# Mutating a nanobody against a DUF2283 protein

The target is a DUF2283 domain-containing protein from a Candidatus Bathyarchaeota archaeon: MIKIDSVVLDAETGKIVVNFTYDLLDGTVEKSSIAVGPLTTRDAVERMVKAAVFKRRVEVNFQDVKQLENSEIESVASL

The starting nanobody, numbered sequentially along its chain: QVQLQESGGGLVAAGGSLRLSCAASGNTFSIVEVGWYRQAPGKERELVASISSDGGTDYADSVKGRFTISRDNAKNTVYLAMASLKPEDTAVYYCAAAAWNDSVTSPYHYDFDEYWGQGTQVTVSS

Computed backbone of the complex, before any changes:
């Protein structure tokens, strides 16, 4: 679930800034933003927000899986 | 850094067809959206069509059913197939790409860099 909190035109950069809130899979709530070019369409903005959320979820998952480094796991034969 | 090079513009009779190409080079895996825009003399630059890295597409109402955007990932090239061309399609056509900014040190803000080609002229004679 992603909530669009605000959309602002940044006069200094000429970019559209979209602020949004989303949940991680563990229920943690995070806020983020994207900055995009001024001619970016509504549908493209939605896709880019979703891409940012996906990128964050992949990063979080990778850090979790990375905890397996140098660990040992039970052999299938012992089950 | 992304570089974009348009090609395929030219003079064509009304009702004719052209295919524009936008070849991307540099850090192409960072590209999220590629769009074709056009600007006629004295008018604002407008979106014609766009395609996302996940395959989503958009079209301006004025070109729906006549223009098709597509992508060849092996060649890092986006195409605009233009059919049933009209004199009002006459413009300079620009390719633009939105790409991740590589200076992402905070996952709570993503800046997209915007890259533009130099444009290719399409002229549709009546």
């Amino acid at each position: 679930m992603i909530k669009i909190d605000s959309v602002v035109l940044d006069a200094e950069t000429g970019k559209i800034v979209v602020n949004f809130t989303y949940d991680l899979l563990d229920g943690t709530v995070e806020k983020s933003s994207i900055a995009v070019g001024p001619l970016t369409t509504r549908d493209a903005v939605e896709r880019m927000v979703k891409a940012a959320v996906f990128k964050r979820r992949v990063e979080v998952n990778f850090q979790d899986v990375k905890q397996l480094e140098n660990s040992e796991i039970e052999s299938v034969a012992s089950l | 850094q992304v570089q974009l090079q348009e090609s395929g513009g030219g003079l064509v009779a009304a009702g004719g067809s052209l295919r524009l190409s936008c070849a991307a080079s540099g850090n192409t895996f960072s590209i999220v959206e590629v769009g074709w825009y056009r600007q006629a003399p004295g008018k604002e630059r407008e979106l014609v069509a766009s395609i996302s890295s996940d395959g989503g597409t958009d079209y301006a109402d004025s070109v729906k059913g006549r223009f098709t955007i597509s992508r060849d990932n092996a060649k890092n090239t986006v195409y605009l197939a233009m059919a049933s061309l009209k004199p009002e399609d006459t413009a300079v056509y620009y390719c633009a790409a939105a790409a991740w900014n590589d200076s992402v040190t905070s996952p709570y803000h993503y800046d997209f860099d915007e890259y533009w080609g130099q444009g290719t002229q399409v002229t549709v004679s009546s």

All structures and outcomes here are computed predictions, and none has been confirmed by experiment.

## W100F

How does W100F affect the predicted favourability of binding?

It is essentially unaffected, so the starting design remains the parent, the best design so far and the basis for the next mutant. In the binder's CDR3, Trp100 rests against the target's helical Ala51, Ala52 and Lys55. Phenylalanine covers the same residues, suggesting that a smaller aromatic ring suffices.

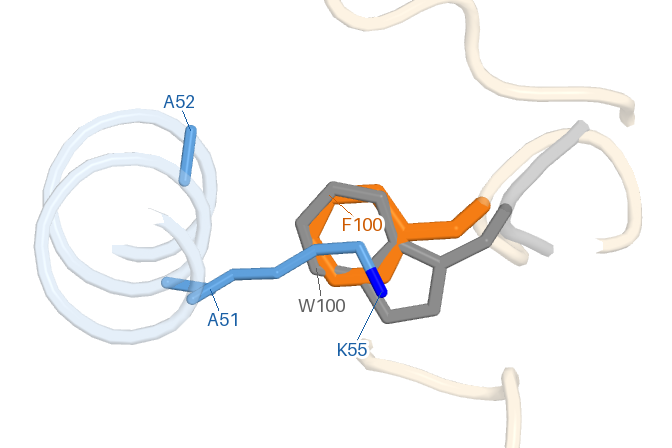
W100F, with the old side chain in gray, the new in orange, and target Ala51, Ala52 and Lys55 in blue. In every panel, a dashed line is a polar contact in that particular model; the discussion ignores those that don't recur across predictions.

## E33A/G56T

Is E33A/G56T likely to gain or lose affinity?

It is predicted to lose affinity, and the model cannot place it reliably. The parent's CDR1 Glu33 forms a salt bridge with target Arg47 and lies against Ala44 and Met48, whereas CDR2 Gly56 has no stable contact. Removing the charge is a plausible cause, though the threonine may contribute.

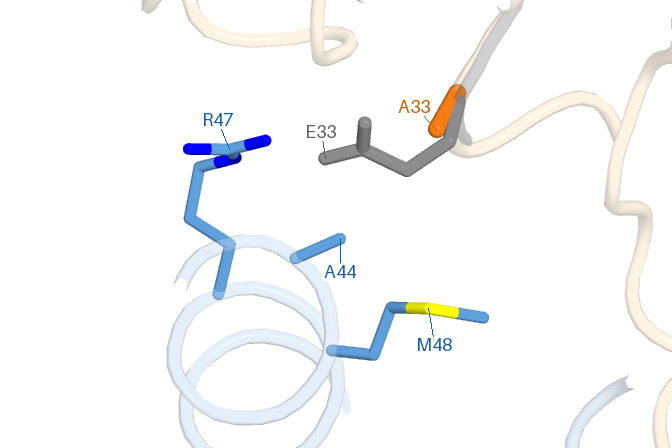
E33A, laid onto the parent's pose, with target Ala44, Arg47 and Met48.

## Y110F

In which direction does Y110F push predicted binding?

Downward, leaving no dependable pose. CDR3 Tyr110 pairs its backbone with the target strand at Ser33 and Ala35, while its ring meets Ile34, Ala52 and Lys55. Only the hydroxyl is removed, so polarity may matter here, although the contacts reveal no partner for that group.

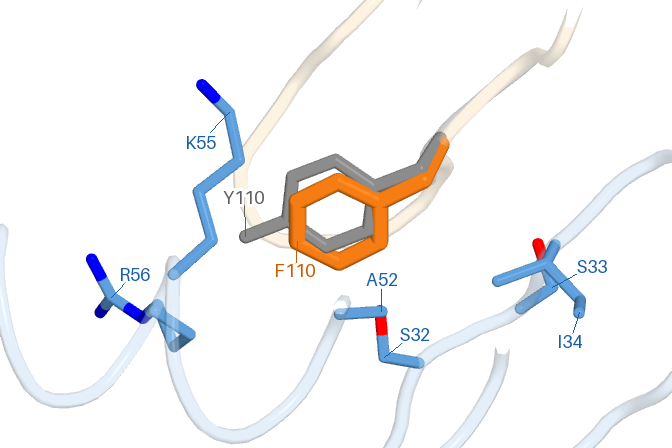
Y110F near target Ile34, Ala52 and Lys55.

## Y108P/H109V

Is Y108P/H109V expected to bind worse?

Yes, and its placement becomes uncertain. In the parent's CDR3, Tyr108 hydrogen-bonds through backbone to target Ser32 and Ser33, and His109 also bonds to Ser33. Proline lacks a backbone NH and valine has no polar side chain, so either could disrupt this pairing.

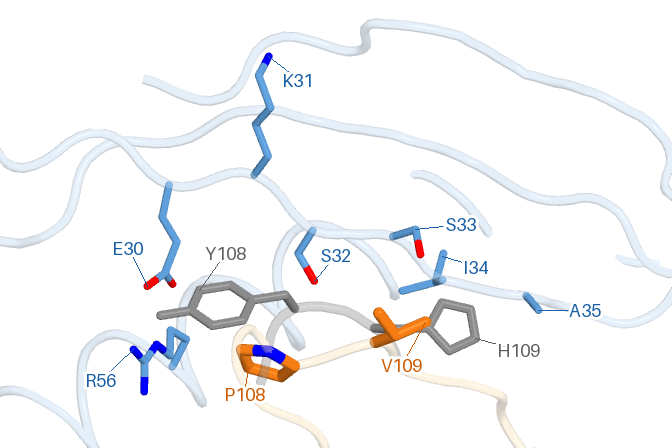
Y108P/H109V along the target strand from Glu30 to Ala35.

## V32F

Would V32F hurt how the binder sticks?

No, it is predicted to help, and this mutant becomes the parent. CDR1 Val32 touches only target Met48, while phenylalanine extends across Arg47, Met48 and Ala51. Covering more of the helix's nonpolar surface apparently outweighs the packing that neighbouring binder Glu33 gives up.

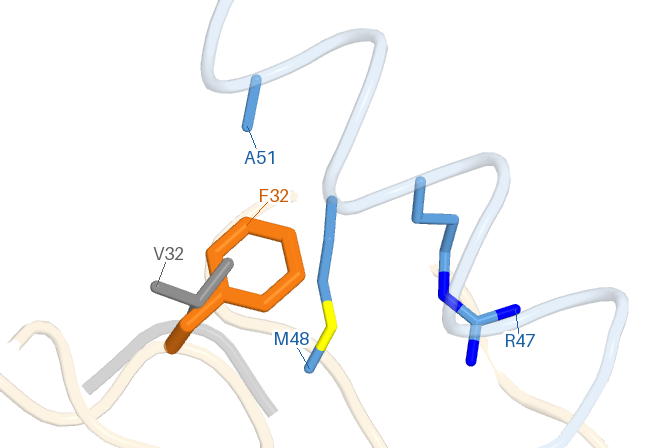
V32F against target Arg47, Met48 and Ala51.

## Y108N/E114Q

What does Y108N/E114Q do to the computed favourability of binding?

Very little, and the parent stays. Binder Tyr108 now lies against target Glu30 and hydrogen-bonds to Arg56. Asparagine trades these for contact with Ser32 but preserves the backbone pairing with Ser33. Further along CDR3, Gln114 loses the glutamate's contact with target Gly37. The lost contacts seem dispensable in this combination.

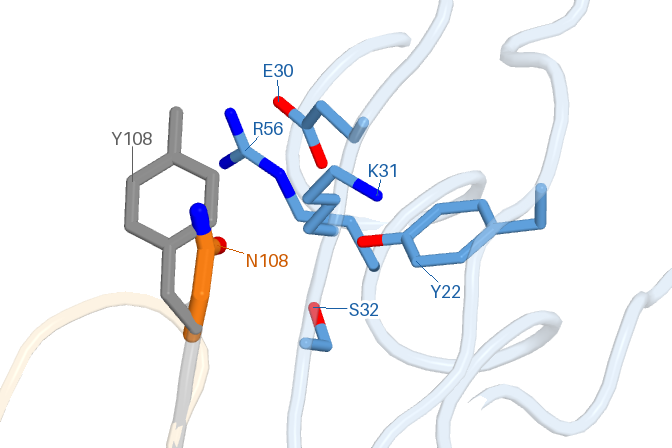
Y108N near target Glu30, Ser32 and Arg56.

## D58E/E114D

Should D58E/E114D gain or lose affinity?

A gain is predicted, and both mutations carry forward. CDR2 Asp58 forms a salt bridge with target Arg47, close to the similarly charged Asp43. The longer glutamate retains both relationships and also reaches Thr41, packing and hydrogen-bonding there. Binder Asp114 merely grazes target Gly37 and Pro38. The Thr41 contact is the likelier explanation, but neither mutation is tested alone.

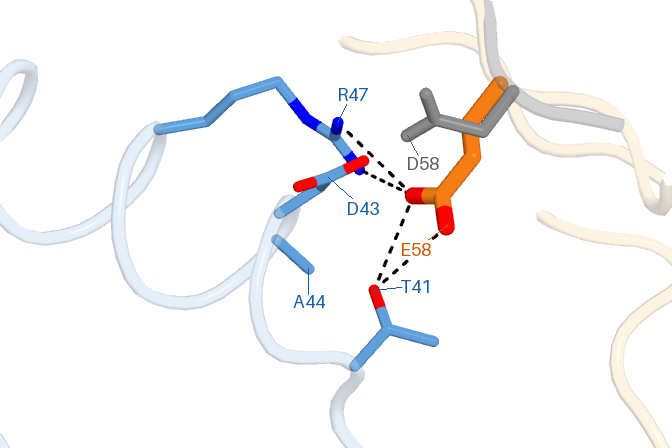
D58E among target Thr41, Asp43 and Arg47.

## Y110G/D114G

Which way does Y110G/D114G move modelled binding?

Sharply downward, with no trustworthy pose. Glycine removes the binder's Tyr110 ring from between the target's strand and helix, whereas Asp114 has little contact to lose. The added glycines may also make CDR3 too flexible to pair well with the strand.

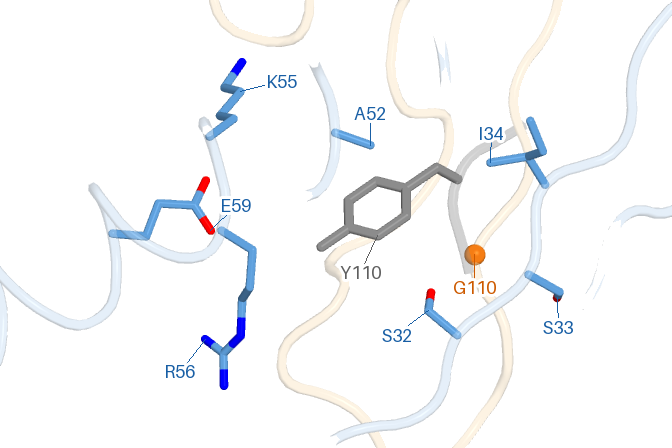
Y110G near target Ile34, Ala52 and Lys55.

## H109N

Is H109N predicted to bind worse?

Yes, it is. Asparagine hydrogen-bonds to target Ser33 just as the binder's histidine does, and binder Tyr108 even gains a bond to target Glu30. The contacts do not explain the decline.

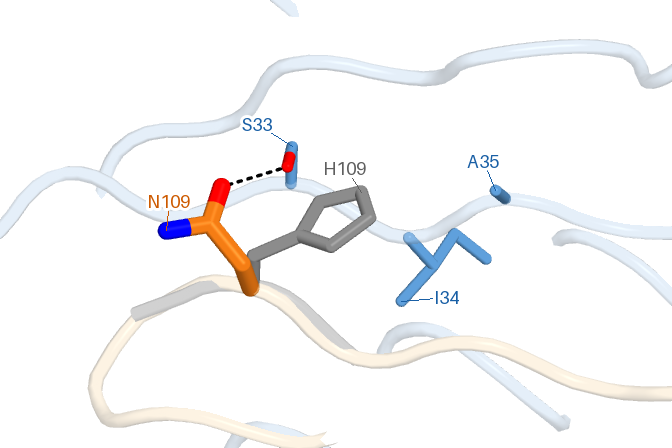
H109N beside target Ser33, Ile34 and Ala35.

## E33D/Y108L

Would E33D/Y108L weaken the binder's hold?

Yes, it is predicted to. Binder Asp33 still pairs with target Arg47, but binder Glu58 stops packing against Thr41. Leu108 keeps the backbone bond to target Ser33, loses Glu30, and touches Arg56 without hydrogen-bonding. Since asparagine is tolerated at 108 without the Glu30 and Arg56 contacts, the shortened acid or leucine's nonpolar character may be responsible.

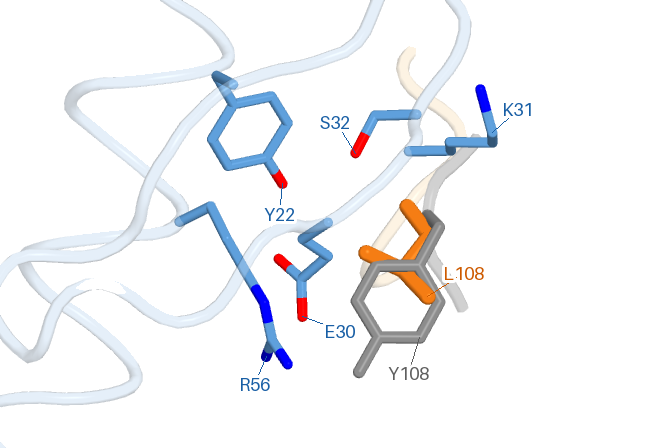
Y108L near target Glu30, Ser32 and Arg56.

## Y110H

How does the predicted favourability of binding respond to Y110H?

It holds about level, and the parent is retained. Binder His110 preserves the backbone pairing and contact with target Ile34 and Ala52, though not Lys55. Given the phenylalanine result, this site appears to prefer a ring bearing a polar group.

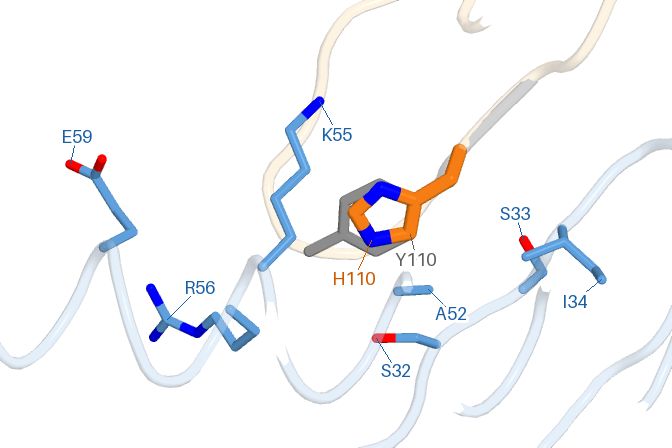
Y110H near target Ile34, Ala52 and Lys55.

## D111E/F112I

Is affinity likely to rise or fall with D111E/F112I?

It is predicted to rise, making this the new parent. In CDR3, Glu111 keeps the aspartate's salt bridge to target Lys15 and adds packing against Ala35. Ile112, like phenylalanine, nestles against target Ile34, Val36 and Met48, with backbone-mediated bonds to Lys15 and Ala35. Binder Trp100 also reaches target Ile34. A longer acid and a branched, strand-favouring residue may fit more snugly, but their shares cannot be separated.

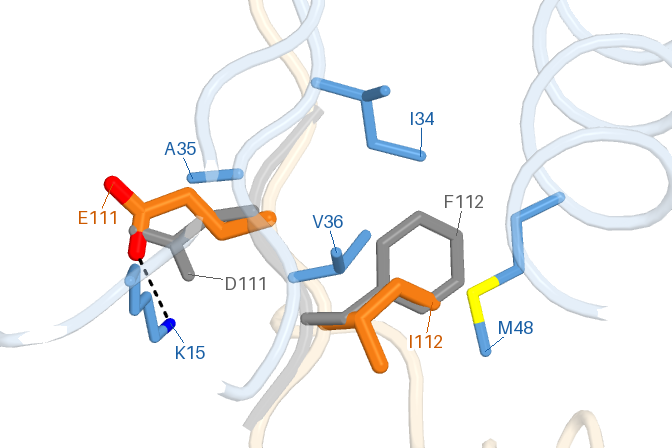
D111E/F112I with target Lys15, Ile34, Ala35, Val36 and Met48.

## E33I/E58L

Where does E33I/E58L take predicted binding?

Downward. Both binder glutamates surrender their salt bridges to target Arg47. Ile33 instead touches Ala44, and Leu58 only brushes Thr41, without the hydrogen bond. Binder Asp54 picks up Arg47, but this apparently cannot replace the acids lost around the arginine.

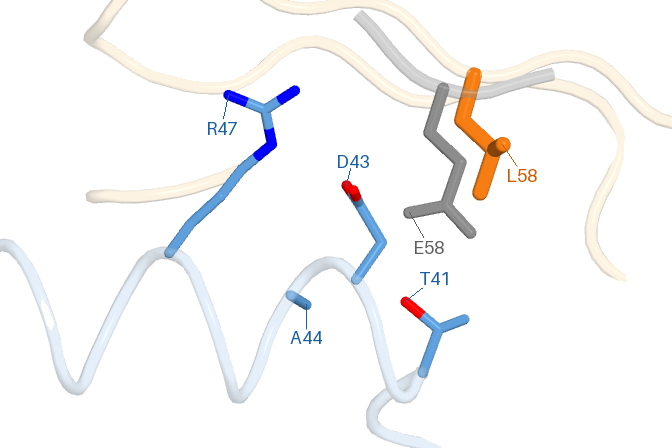
E58L among target Thr41, Asp43 and Arg47.

## S50G/D114W

Does the model expect S50G/D114W to bind worse?

Yes, much worse. CDR2 Ser50 only skims target Arg47, and glycine loses even that. Binder Trp114 reaches target Met48, away from the aspartate's place by Gly37 and Pro38. Meanwhile, binder Phe32 loses Arg47, and binder Leu47 and Glu58 lose contacts with Thr41. The bulky ring may displace the binder, although the glycine could also play a part.

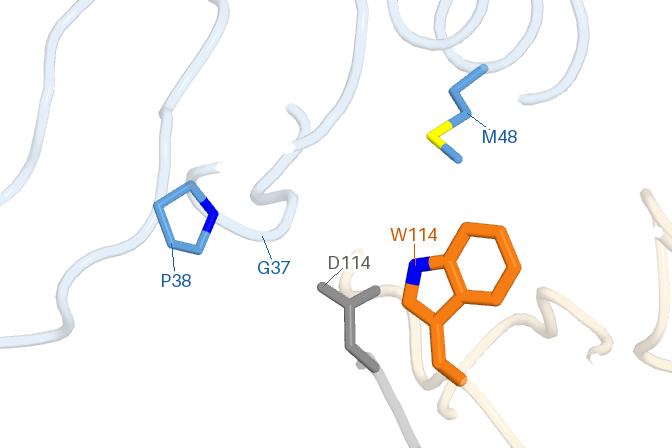
D114W with target Gly37, Pro38 and Met48.

## F32D

Would F32D harm binding?

Yes, according to the prediction. Binder Asp32 gains a salt bridge to target Arg47 and still touches Met48, but loses Ala51. Binder Glu58 also loses its own bridge to Arg47. The new acid seems to compete for an arginine that already has partners, while sacrificing nonpolar coverage.

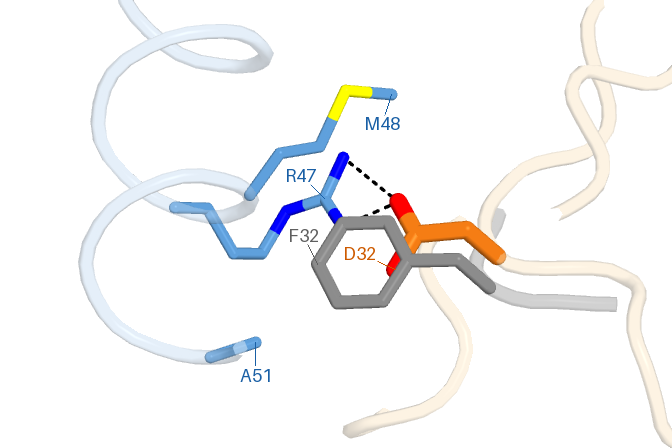
F32D against target Arg47, Met48 and Ala51.

## W100E/Y108F

How does W100E/Y108F change the computed favourability of binding?

It falls steeply. Binder Glu100 makes no lasting contact where tryptophan covers target Ile34, Ala51, Ala52 and Lys55. Phe108 keeps the strand pairing but loses the hydrogen bond to target Arg56. Binder Phe32 shifts from Arg47 toward Ala52 and Lys55, suggesting that the interface rearranges around the vacated patch.

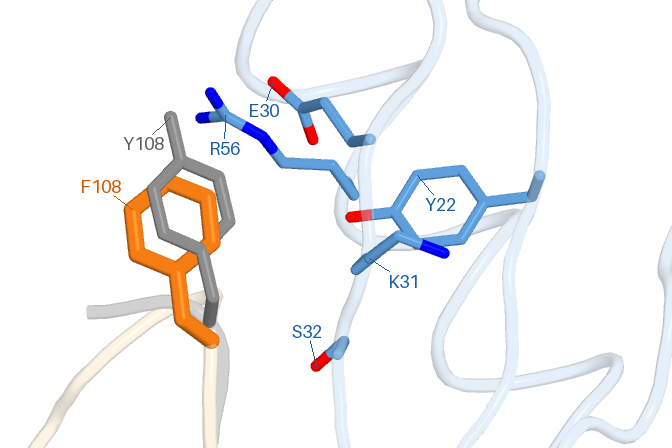
Y108F near target Glu30, Ser32 and Arg56.

## S50G/Y110T

Is S50G/Y110T likely to gain or lose affinity?

It is expected to lose affinity. Binder Gly50 again leaves target Arg47 untouched. Thr110 keeps the backbone pairing and target Ile34 but falls short of Ala52 and Lys55, and binder Trp100 loses Ile34 and Lys55. Polarity without a ring may be insufficient at 110, though S50G clouds that inference.

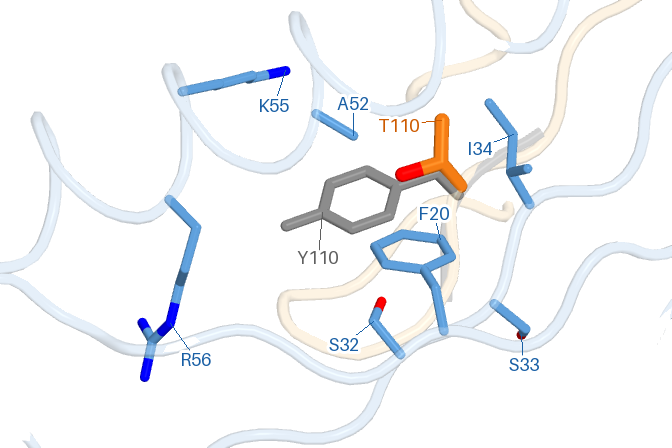
Y110T near target Ile34, Ala52 and Lys55.

## W100Q

In which direction does W100Q push modelled binding?

Far downward. Binder Gln100 finds no stable contact on the patch around target Ala51 and Ala52. As with Glu100, binder Phe32 leaves Arg47 and Glu58 loses its hydrogen bond to Thr41. This mutation acts alone, and with phenylalanine tolerated earlier, it points to a need for a large nonpolar side chain.

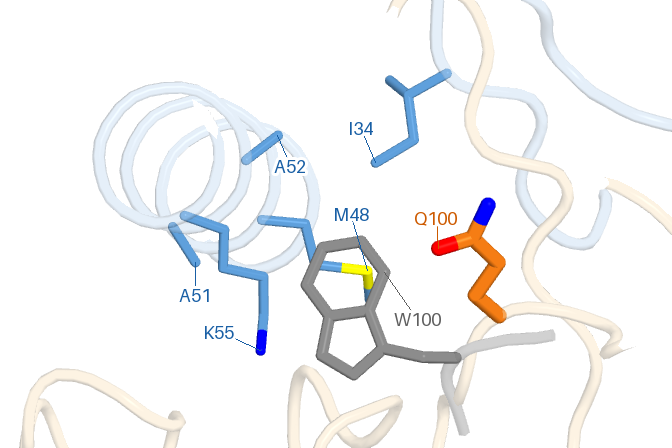
W100Q with target Ile34, Ala51, Ala52 and Lys55.

## What the target wants

The best design carries V32F/D58E/D111E/F112I/E114D and is predicted to bind far better than the start: QVQLQESGGGLVAAGGSLRLSCAASGNTFSIFEVGWYRQAPGKERELVASISSDGGTEYADSVKGRFTISRDNAKNTVYLAMASLKPEDTAVYYCAAAAWNDSVTSPYHYEIDDYWGQGTQVTVSS

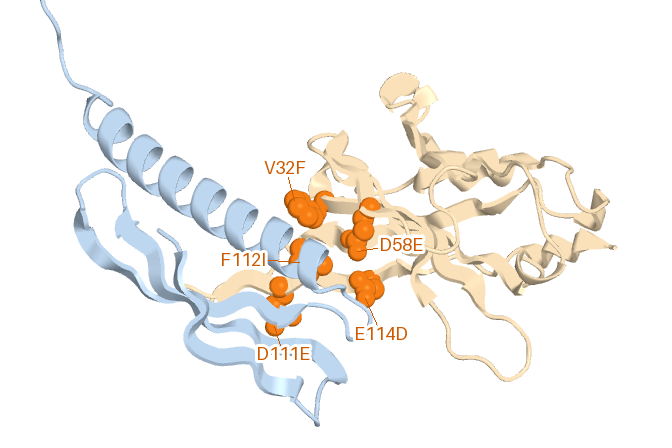
The final complex, with the target pale blue, the binder pale orange and the changed side chains as orange spheres.

The predictions favor a CDR3 whose backbone, across binder positions 108 to 112, pairs with the target strand at Ser33 and Ala35. Within it, they favor histidine at 109, tyrosine or histidine at 110, and glutamate at 111 together with isoleucine at 112. Binder Glu111 and Asp113 meet target Lys15, while Ile112 sits against Ile34, Val36 and Met48.

On the target helix, they favor aromatic rings at binder positions 32 and 100, covering Met48, Ala51 and Ala52, and glutamates at 33 and 58 to pair with Arg47. Framework Leu47 and Trp116 add contacts with target Thr41 and Leu39, though neither is varied.

The substitutions to avoid are glutamine at 100, aspartate at 32, asparagine at 109 and phenylalanine at 110. On the less direct evidence of paired mutations, the predictions also disfavor removing the acids around Arg47, glutamate at 100, proline or glycine in the pairing strand, and a bulky ring at 114.